# Redesigning a minibinder for a DUF4440 domain, edit by edit

The target is a DUF4440 domain-containing protein from Actinomycetes, and the sequence used here may be only one domain of it. DUF stands for "domain of unknown function".

Target sequence: MSDSDLQEIRDVVARIEHAQHGELVEEFVSLFRADAVWTTGHGKRLYGRDAIAEFTAGVLPGSTAEGTATYEVDRVLFLRPDVAAVTVRQQYRSRSGAETAAGAPMYVMTKEDGRWLLAANQNTIVVGSA

The binder is a 71-residue minibinder made of three helices.

Starting design: SEREERARAFRELLREAREAAEDPDVTPERLEALLRAMEEMAPFVADFQYMILALLYDRLARKLRRIRRRQ

A model of the two together, with the target as the first chain:
Amino acid sequence: MSDSDLQEIRDVVARIEHAQHGELVEEFVSLFRADAVWTTGHGKRLYGRDAIAEFTAGVLPGSTAEGTATYEVDRVLFLRPDVAAVTVRQQYRSRSGAETAAGAPMYVMTKEDGRWLLAANQNTIVVGSA
Amino acid sequence: SEREERARAFRELLREAREAAEDPDVTPERLEALLRAMEEMAPFVADFQYMILALLYDRLARKLRRIRRRQ
């Protein structure tokens, strides 16, 4: 709704990237609502923050050895002043900097007690991006 | 550790998959083995890693289908 809300939403996306790059499981999980849903790029459904935490703890440590993804907010659609649909450009790069794959996730965020949190994440792999 | 071994395995699988994708002489048996290895790896990668794994999988699967049709 406001420029402040847009910046806060961008900050959440930046924290997703930061947490992934640092393999920061607790930081990543803290961005989600307790009842959040994550559908991963391979179609796994993770219902609730506890399931998201378990998955993240199992896969995030060690995951950046060969490369990382960057995340850039594409567009923000406010459905309500406190509910946003956020499209993101996700780009995987190897340690040498080669751009090898892209994603186009959609995040639904809600503002809870002054903080924007992830309510739903849906990843989508961009075909032909390699 | 187990996590270090998985990271090494992921790196090696990507390297091998890329080589196979570009190899005009690759065998169907080699492609099948790589596809199976990628399927086995998939549950153990982070979501952002899955993007590259899935795209390479598709490239190799398509290549295998083309080779099989010619045989």

The site on the target is mixed. Strands supply Y71, Q90, Y92 and the stretch from E99 to G103. A short helical stretch supplies F55, G58 and V59, and loops add G41, H42, P61, S63, E66, N123 and I125. So the binder faces aromatic rings and small greasy residues, with two acidic side chains, E66 and E99, among them.

In the starting design, the binder's third helix does most of the work. F48 reaches the target's Q20, S63, T68, A69 and Y92, while D47 hydrogen-bonds to the target's N123 and to the backbone of G41. On the first helix, the binder's R11 forms a salt bridge with the target's E66.

Nothing here has been measured in a lab: the structures are predicted, and each effect is called from a structure prediction model's score for the interface. Each design below carries its edits on top of the working design, meaning the best one so far.

## 1. A46P and F48P

Should A46→P and F48→P be avoided? Yes, predicted binding drops sharply, and the working design stays as it was. A46 sits in the loop before helix 3, against the target's V59. F48, one turn into the interface, touches five target residues. With both prolines in place, the model no longer settles on a placement, so there are no new contacts to read. A likely reason is that proline cannot make the usual backbone hydrogen bond within a helix, which would matter at position 48.

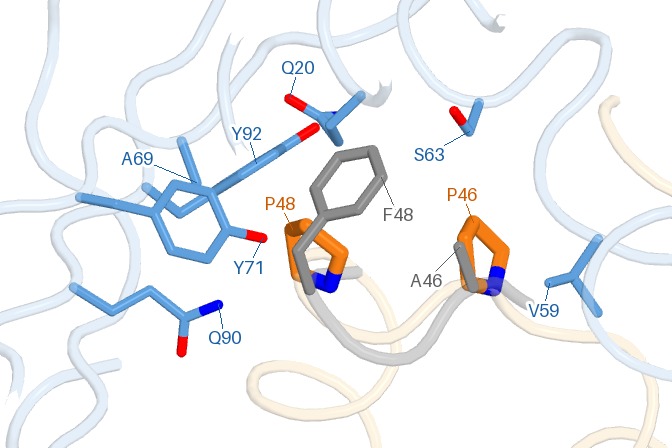
Close-up of A46→P and F48→P near the target's V59, S63 and Y92, with the old side chains gray, the new ones orange and the target's residues blue. Dashes in these pictures mark polar contacts in a single prediction; only those that persist from model to model count as bonds in the text.

## 2. F48L and Y50P

Do F48→L and Y50→P do anything to binding at all? Yes, they weaken it a great deal by prediction, and neither is kept. Both residues are on helix 3. F48 spans the patch from the target's Q20 to Y92, and Y50 lies against the target's G41, H42 and I125. The edited binder has no reliable modelled placement. Proline probably does harm by removing the tyrosine's aromatic ring, but the pair cannot show how leucine would fare alone.

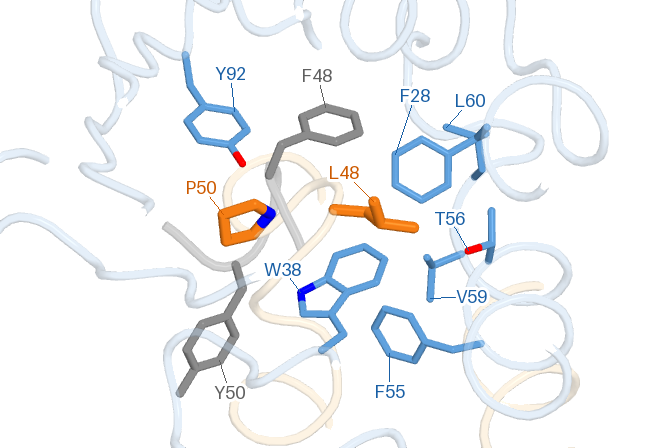
Close-up of F48→L and Y50→P, with the target's W38, V59, L60 and Y92 among the residues drawn.

## 3. R11E and I52N

Do R11→E and I52→N cost us anything in binding to the target? No real cost; predicted binding holds at about the same level, though with no gain the working design is unchanged. On helix 1, E11 loses the salt bridge that R11 made with the target's E66, as expected when two acidic side chains meet. On helix 3, I52 had rested against the target's T100 and A101. N52 instead hydrogen-bonds to the backbone of the target's G62, A65 and E66, and touches S63 and E66. The whole binder sits differently, so this is another way of docking rather than a simple swap.

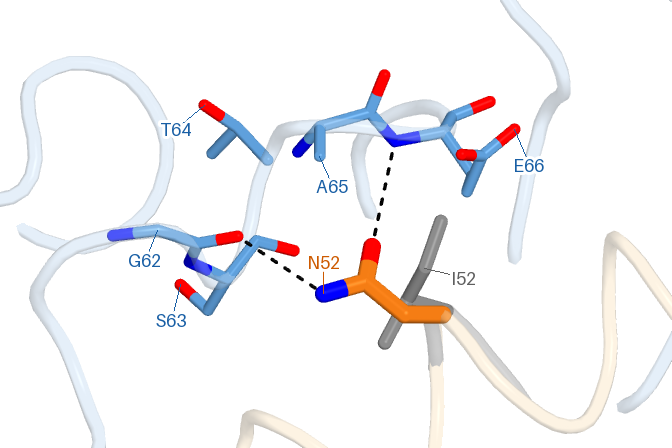
Close-up of I52→N near the target's G62, S63, A65 and E66, with the old binder laid onto the new pose.

## 4. V45M and I52S

Do V45→M and I52→S hurt or help the binder's binding to the target? They hurt, and by a wide margin in the prediction, so both are dropped. V45, in the loop, only grazes the target's F55 and V59. I52 makes the firmer contact, with the target's T100 and A101. No dependable placement comes out for the edited binder. Serine is smaller and more polar than isoleucine, which may leave that greasy contact unfilled.

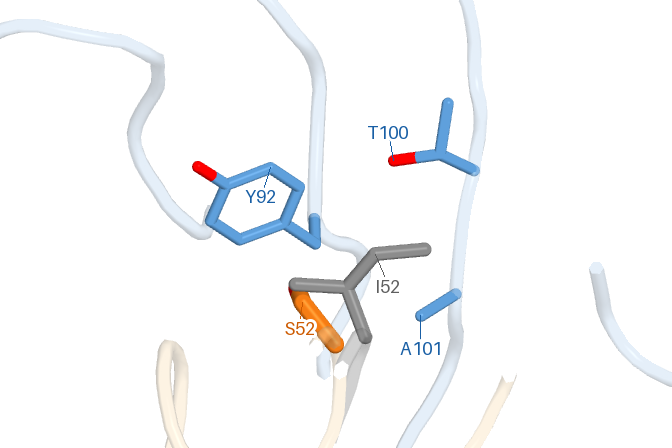
Close-up of I52→S near the target's Y92, T100 and A101, with the variant laid onto the earlier design's pose.

## 5. A46E and D47Q

Do A46→E and D47→Q disrupt the binder's association with the target? Yes, the predicted association is badly disrupted, and the working design carries on without them. A46 sits against the target's V59. D47, at the start of helix 3, touches the target's W38, T40 and N123 and hydrogen-bonds to N123 and to the backbone of G41. None of this can be traced in the edited binder, whose placement is uncertain. Putting a charged glutamate beside a greasy valine is a plausible part of the problem.

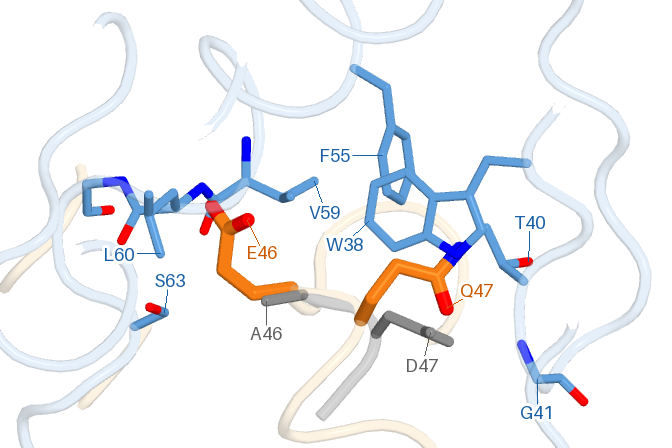
Close-up of A46→E and D47→Q near the target's W38, G41, V59 and P61, with the variant laid onto the earlier design's pose.

## 6. D47W and I52L

What is the effect of D47→W and I52→L on the affinity of the binder for the target? Predicted affinity decreases, and by a lot, so neither edit is carried forward. D47 holds its hydrogen bonds to the target's N123 and the backbone of G41, while I52 lies on the target's T100 and A101. The model cannot place the new version with any confidence. Tryptophan is far bulkier than aspartate and lacks its charge, so it may not fit where D47 did. The I52→L edit is a much gentler change, but this design does not separate the two.

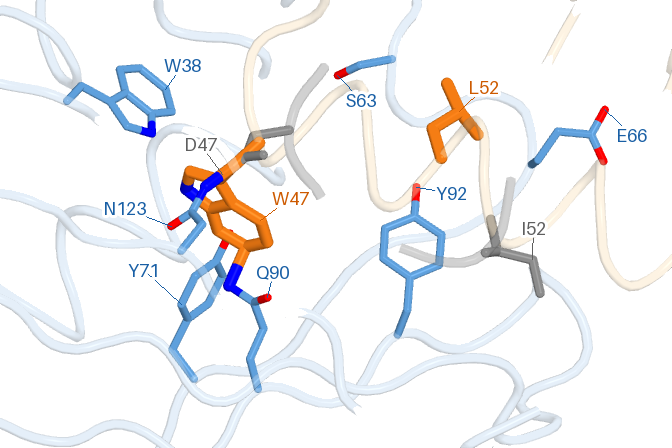
Close-up of D47→W and I52→L, with the target's W38, E66, Y92 and N123 among the residues drawn.

## 7. R30T and F48V

Should R30→T and F48→V be avoided? No, together they boost predicted binding, and both join the working design. Position 30, on helix 2, has no steady contact with the target before or after. V48 keeps the target's S63, T68 and Y92 but lets go of Q20 and A69. Elsewhere, the binder's R18 now forms salt bridges with the target's E66 and E99, and L14 rests on E66, while R11 loses its hold on E66 and D47 its contact with T40. The smaller valine may let the binder settle a little differently, though the pair is not separated.

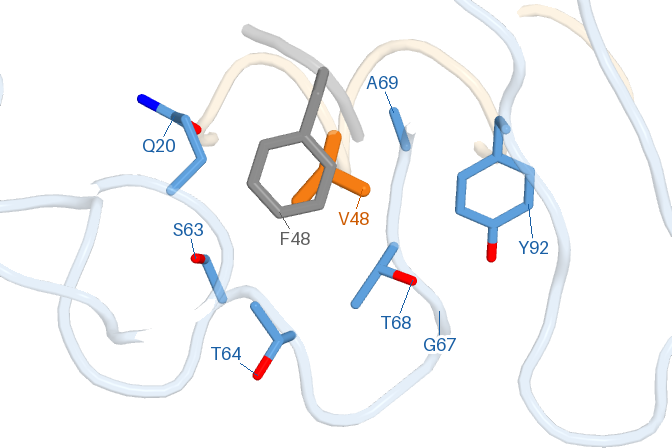
Close-up of F48→V near the target's Q20, S63, T68, A69 and Y92.

## 8. D47N and I52L

Do D47→N and I52→L do anything to binding at all? Yes, they strengthen it by prediction, and both are carried forward. N47 keeps the hydrogen bond to the target's N123 but loses the contact with W38. L52 keeps I52's contacts with the target's Y92 and E99 and adds E66. Leucine is as greasy as isoleucine, which probably suits the ring of Y92. The same I52→L edit fell badly beside D47→W, so what sits at 47 seems to matter, although the rest of the binder had also changed by now.

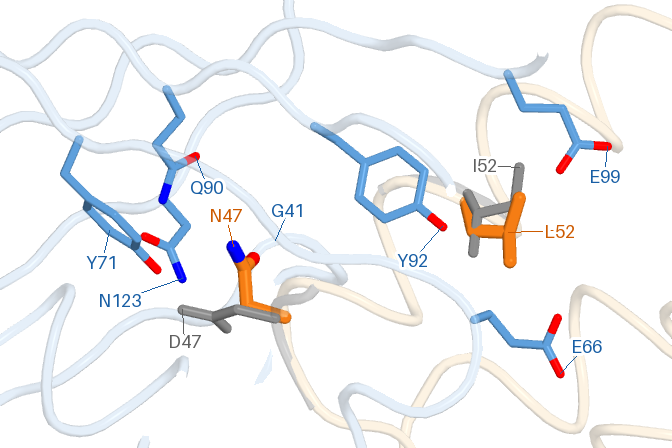
Close-up of D47→N and I52→L, with the target's E66, Y92, E99 and N123 among the residues drawn.

## 9. F10M and L55Q

Do F10→M and L55→Q cost us anything in binding to the target? Yes, much of the predicted binding is lost, and the working design stays put. F10, on helix 1, has only a marginal contact with the target's E66 at this stage. L55, on helix 3, lies against the target's E99. The edited binder gets no trustworthy placement. Contacts this modest do not explain so large a fall.

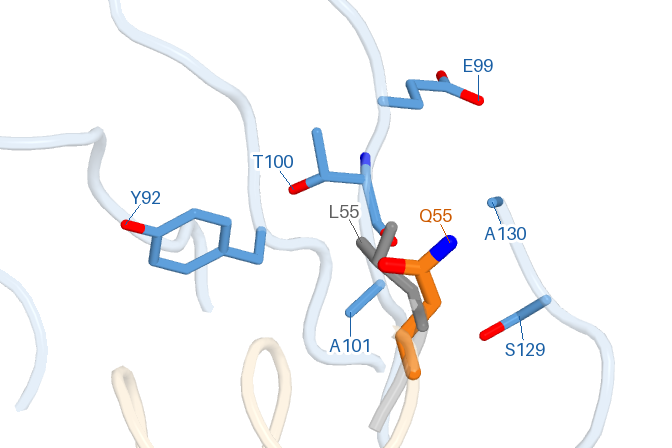
Close-up of L55→Q, with the target's Y92, E99, A101 and A130 among the residues drawn.

## 10. V45Y and L52K

Do V45→Y and L52→K hurt or help the binder's binding to the target? They hurt, with a large predicted loss, and both are left behind. V45 still only brushes the target's F55 and V59. L52 touches the target's E66, Y92 and E99. A positive lysine near two acidic residues looks attractive on charge alone, yet the model finds no settled placement. Perhaps the greasy contact with Y92 counts for more, but V45→Y could equally be to blame.

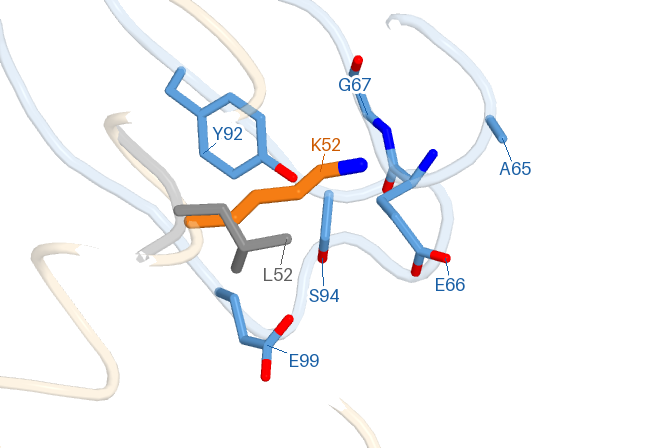
Close-up of L52→K near the target's E66, Y92 and E99, with the variant laid onto the earlier design's pose.

## 11. A7Q and L56W

Do A7→Q and L56→W disrupt the binder's association with the target? No, the predicted association is promoted, and both edits enter the working design. A7, on helix 1, had no steady contact. Q7 hydrogen-bonds to the backbone of the target's V59 and P61 and touches G62. On helix 3, L56 had only a faint contact with the target's E99, whereas W56 lies against it and hydrogen-bonds to it. The binder's F10 now rests on E66 and L55 on A130, though R18 gives up its salt bridge with E66. The added polar contacts offer a likely reason, with the credit shared.

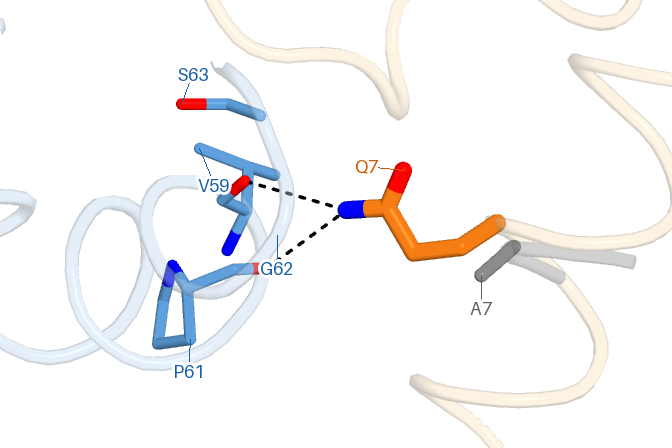
Close-up of A7→Q near the target's V59, P61, G62 and S63.

## 12. Q7N and V45E

What is the effect of Q7→N and V45→E on the affinity of the binder for the target? Predicted affinity decreases sharply, and Q7 and V45 both stay. Q7 is holding the backbone of the target's V59 and P61, and V45 is at the edge of F55 and V59. After the edits there is no clear placement. Asparagine carries the same polar group on a shorter side chain, so it may not reach as far, but the new charge at 45 is an equally open suspect.

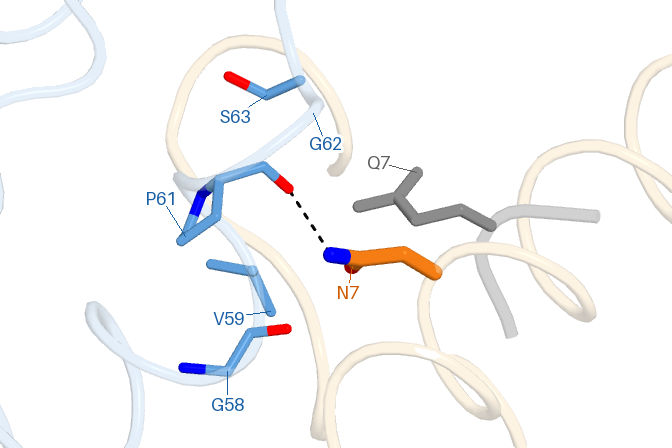
Close-up of Q7→N near the target's G58, V59, P61, G62 and S63.

## 13. V48F and L52P

Should V48→F and L52→P be avoided? Yes, predicted binding drops heavily, and the working design is unchanged. V48 now touches the target's Y92, and L52 reaches the target's E66, Y92 and E99. The first edit brings back the original phenylalanine, and the second puts a proline inside helix 3. The model loses track of where the binder sits. Proline's poor fit within a helix is the plainer suspect, so this says little about phenylalanine itself.

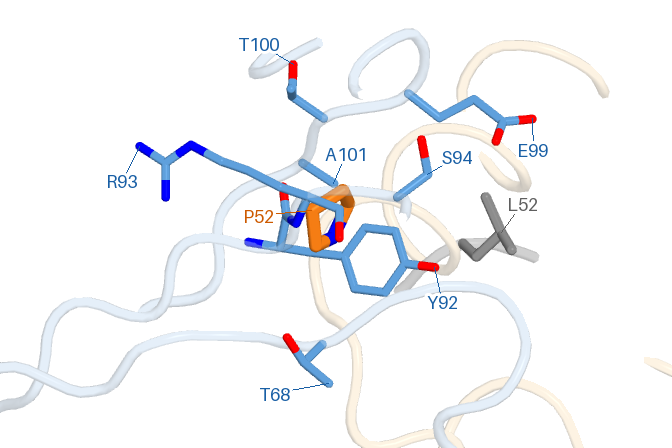
Close-up of L52→P, with the target's T68, Y92, E99 and A101 among the residues drawn and the variant laid onto the earlier design's pose.

## 14. R11Q and A46Y

Do R11→Q and A46→Y do anything to binding at all? Yes, they weaken it greatly by prediction, and neither is kept. This time the contacts can be read, and many look good. Q11 hydrogen-bonds to the target's E66, which R11 had only skimmed. Y46 touches the target's Q20, W38, V59, L60 and S63, where A46 met V59 alone. But on helix 1, Q7 loses both its hydrogen bonds to the target's backbone, and R3 loses G58. The large tyrosine may push the binder off its better position.

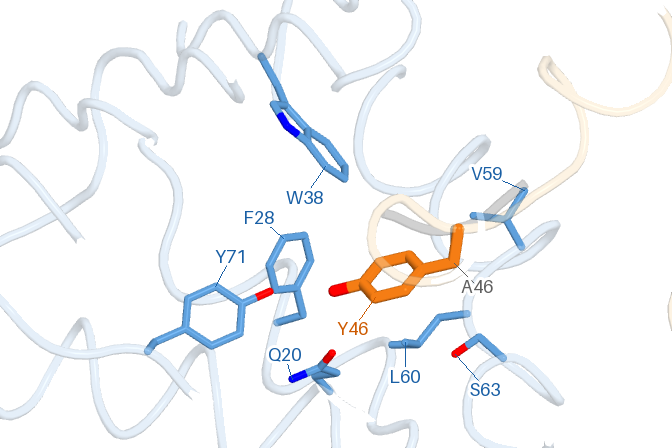
Close-up of A46→Y, with the target's Q20, W38, V59, L60 and S63 among the residues drawn.

## 15. R18E and P43N

Do R18→E and P43→N cost us anything in binding to the target? Yes, a large share of predicted binding is lost, and the working design keeps R18 and P43. On helix 1, R18 forms a salt bridge with the target's E99; E18 has no steady contact, as expected when like charges repel. In the loop, P43 rests on the target's H42 and its backbone hydrogen-bonds to K44. N43 has only a light touch on H42 and F55. Contacts also go missing elsewhere: R3 with G58, M51 with Y92 and L52 with E66.

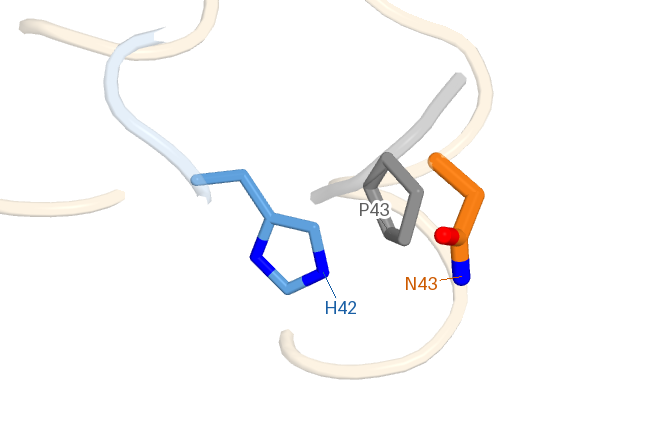
Close-up of P43→N near the target's H42.

## 16. A42S and V45A

Do A42→S and V45→A hurt or help the binder's binding to the target? They hurt, and the predicted loss is large, so both are set aside. A42, at the end of helix 2, sits against the target's H42, and V45 has its slight contact with F55 and V59. Both edits are small, yet the model can no longer place the binder reliably. The contacts do not explain why such mild changes should cost so much.

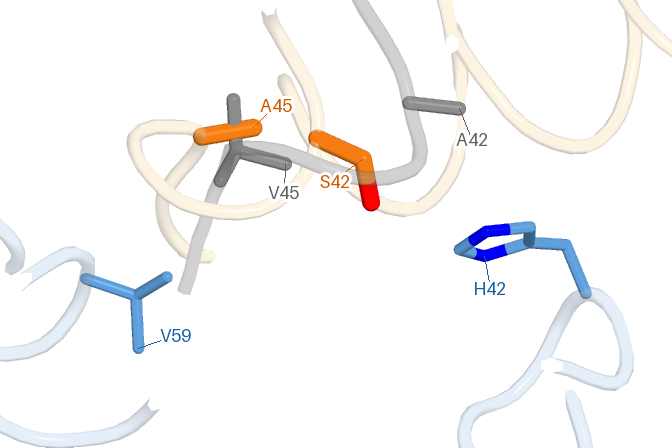
Close-up of A42→S and V45→A near the target's H42 and V59.

## 17. P43A and A46Q

Do P43→A and A46→Q disrupt the binder's association with the target? Yes, the predicted association is strongly disrupted, and the loop stays as it was. P43 touches the target's H42 and its backbone bonds to K44, while A46 sits on V59. Neither contact can be followed in the edited binder, whose placement is unclear. Glutamine is larger and more polar than alanine, so it may suit the greasy V59 poorly.

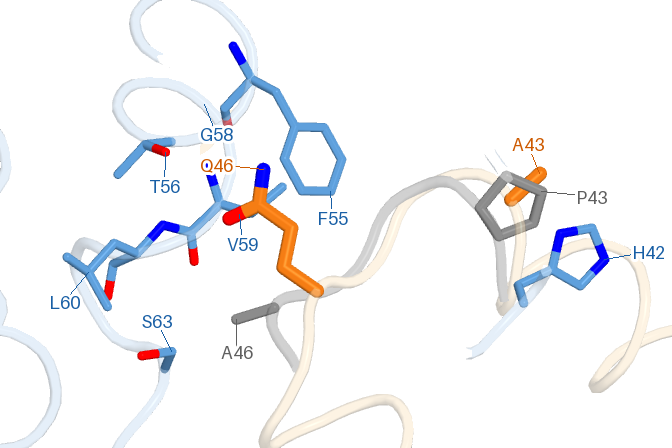
Close-up of P43→A and A46→Q, with the target's H42, F55, V59 and L60 among the residues drawn and the variant laid onto the earlier design's pose.

## 18. F10S and A42I

What is the effect of F10→S and A42→I on the affinity of the binder for the target? Predicted affinity decreases by a wide margin, and both original residues remain. F10 lies against the target's E66, and A42 against the target's H42. The result has no firm placement to inspect. Serine is much too small to fill phenylalanine's space, which may be part of it, while isoleucine adds bulk at a position where alanine already makes contact.

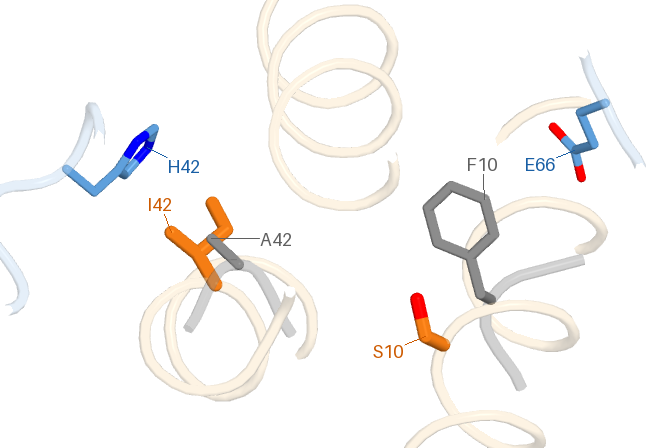
Close-up of F10→S and A42→I near the target's E66 and H42.

## 19. R11F and A54Y

Should R11→F and A54→Y be avoided? Yes, predicted binding drops, plainly but without collapsing, and the working design stands. F11 now rests on the target's E66, and Y54, on helix 3, gains the target's I125. R18 adds a salt bridge with E66, the backbone of A42 hydrogen-bonds to H42, and L55 reaches T100. Against that, Q7 loses its bond to the backbone of V59, F10 leaves E66 and Y50 leaves I125. The new bulk may simply displace contacts that were already serving well.

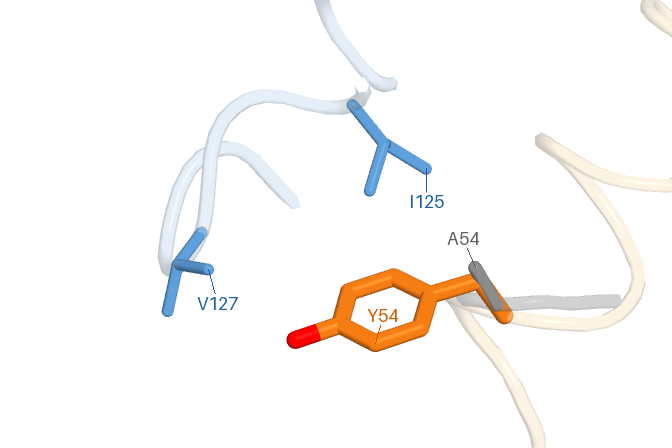
Close-up of A54→Y near the target's I125 and V127.

## The final design

The best design overall is the one that came out of A7→Q and L56→W. It differs from the start by A7→Q, R30→T, D47→N, F48→V, I52→L and L56→W, and its predicted binding is far better than the starting design's.

Final design: SEREERQRAFRELLREAREAAEDPDVTPETLEALLRAMEEMAPFVANVQYMLLALWYDRLARKLRRIRRRQ

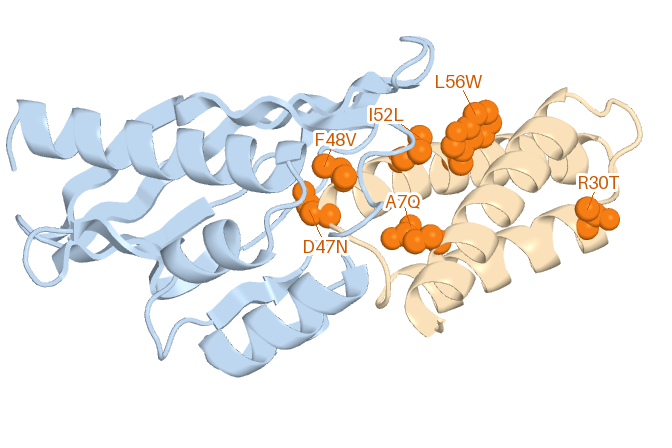
The whole final complex, with the target pale blue, the binder pale orange and the side chains that differ from the start shown as orange spheres.

## What this target wants from a binder

The predictions favor a third helix that lays medium-sized greasy side chains across the target's strands. Valine at 48 and leucine at 52 meet Y92, M51 covers Q90, A101 and A102, and Y50 fills the space by G41, H42 and I125. At 52, serine, lysine and proline all came with large losses, while asparagine held level only in a different pose. At 47, asparagine keeps a hydrogen bond to the target's N123; glutamine and tryptophan did badly there.

The target's acidic residues want partners. R18 pairs with E99, W56 adds a hydrogen bond to it, and F10 covers E66. A glutamate at 18 looks like a poor choice. Position 11 is less settled, since no edit there brought a gain. On helix 1, glutamine at 7 appears to suit the backbone of V59 and P61, and shortening it to asparagine went with a large loss.

The connecting loop is best left alone. Every design that changed A42, P43, V45 or A46 fell far behind, and small A46 seems to suit V59 better than anything larger tried there. Prolines inside helix 3 are also best avoided.

Edits always came in pairs, so these are leanings rather than proofs for single positions. More contacts did not always mean a better prediction, either: what the predictions favor is new contacts that leave the existing ones in place.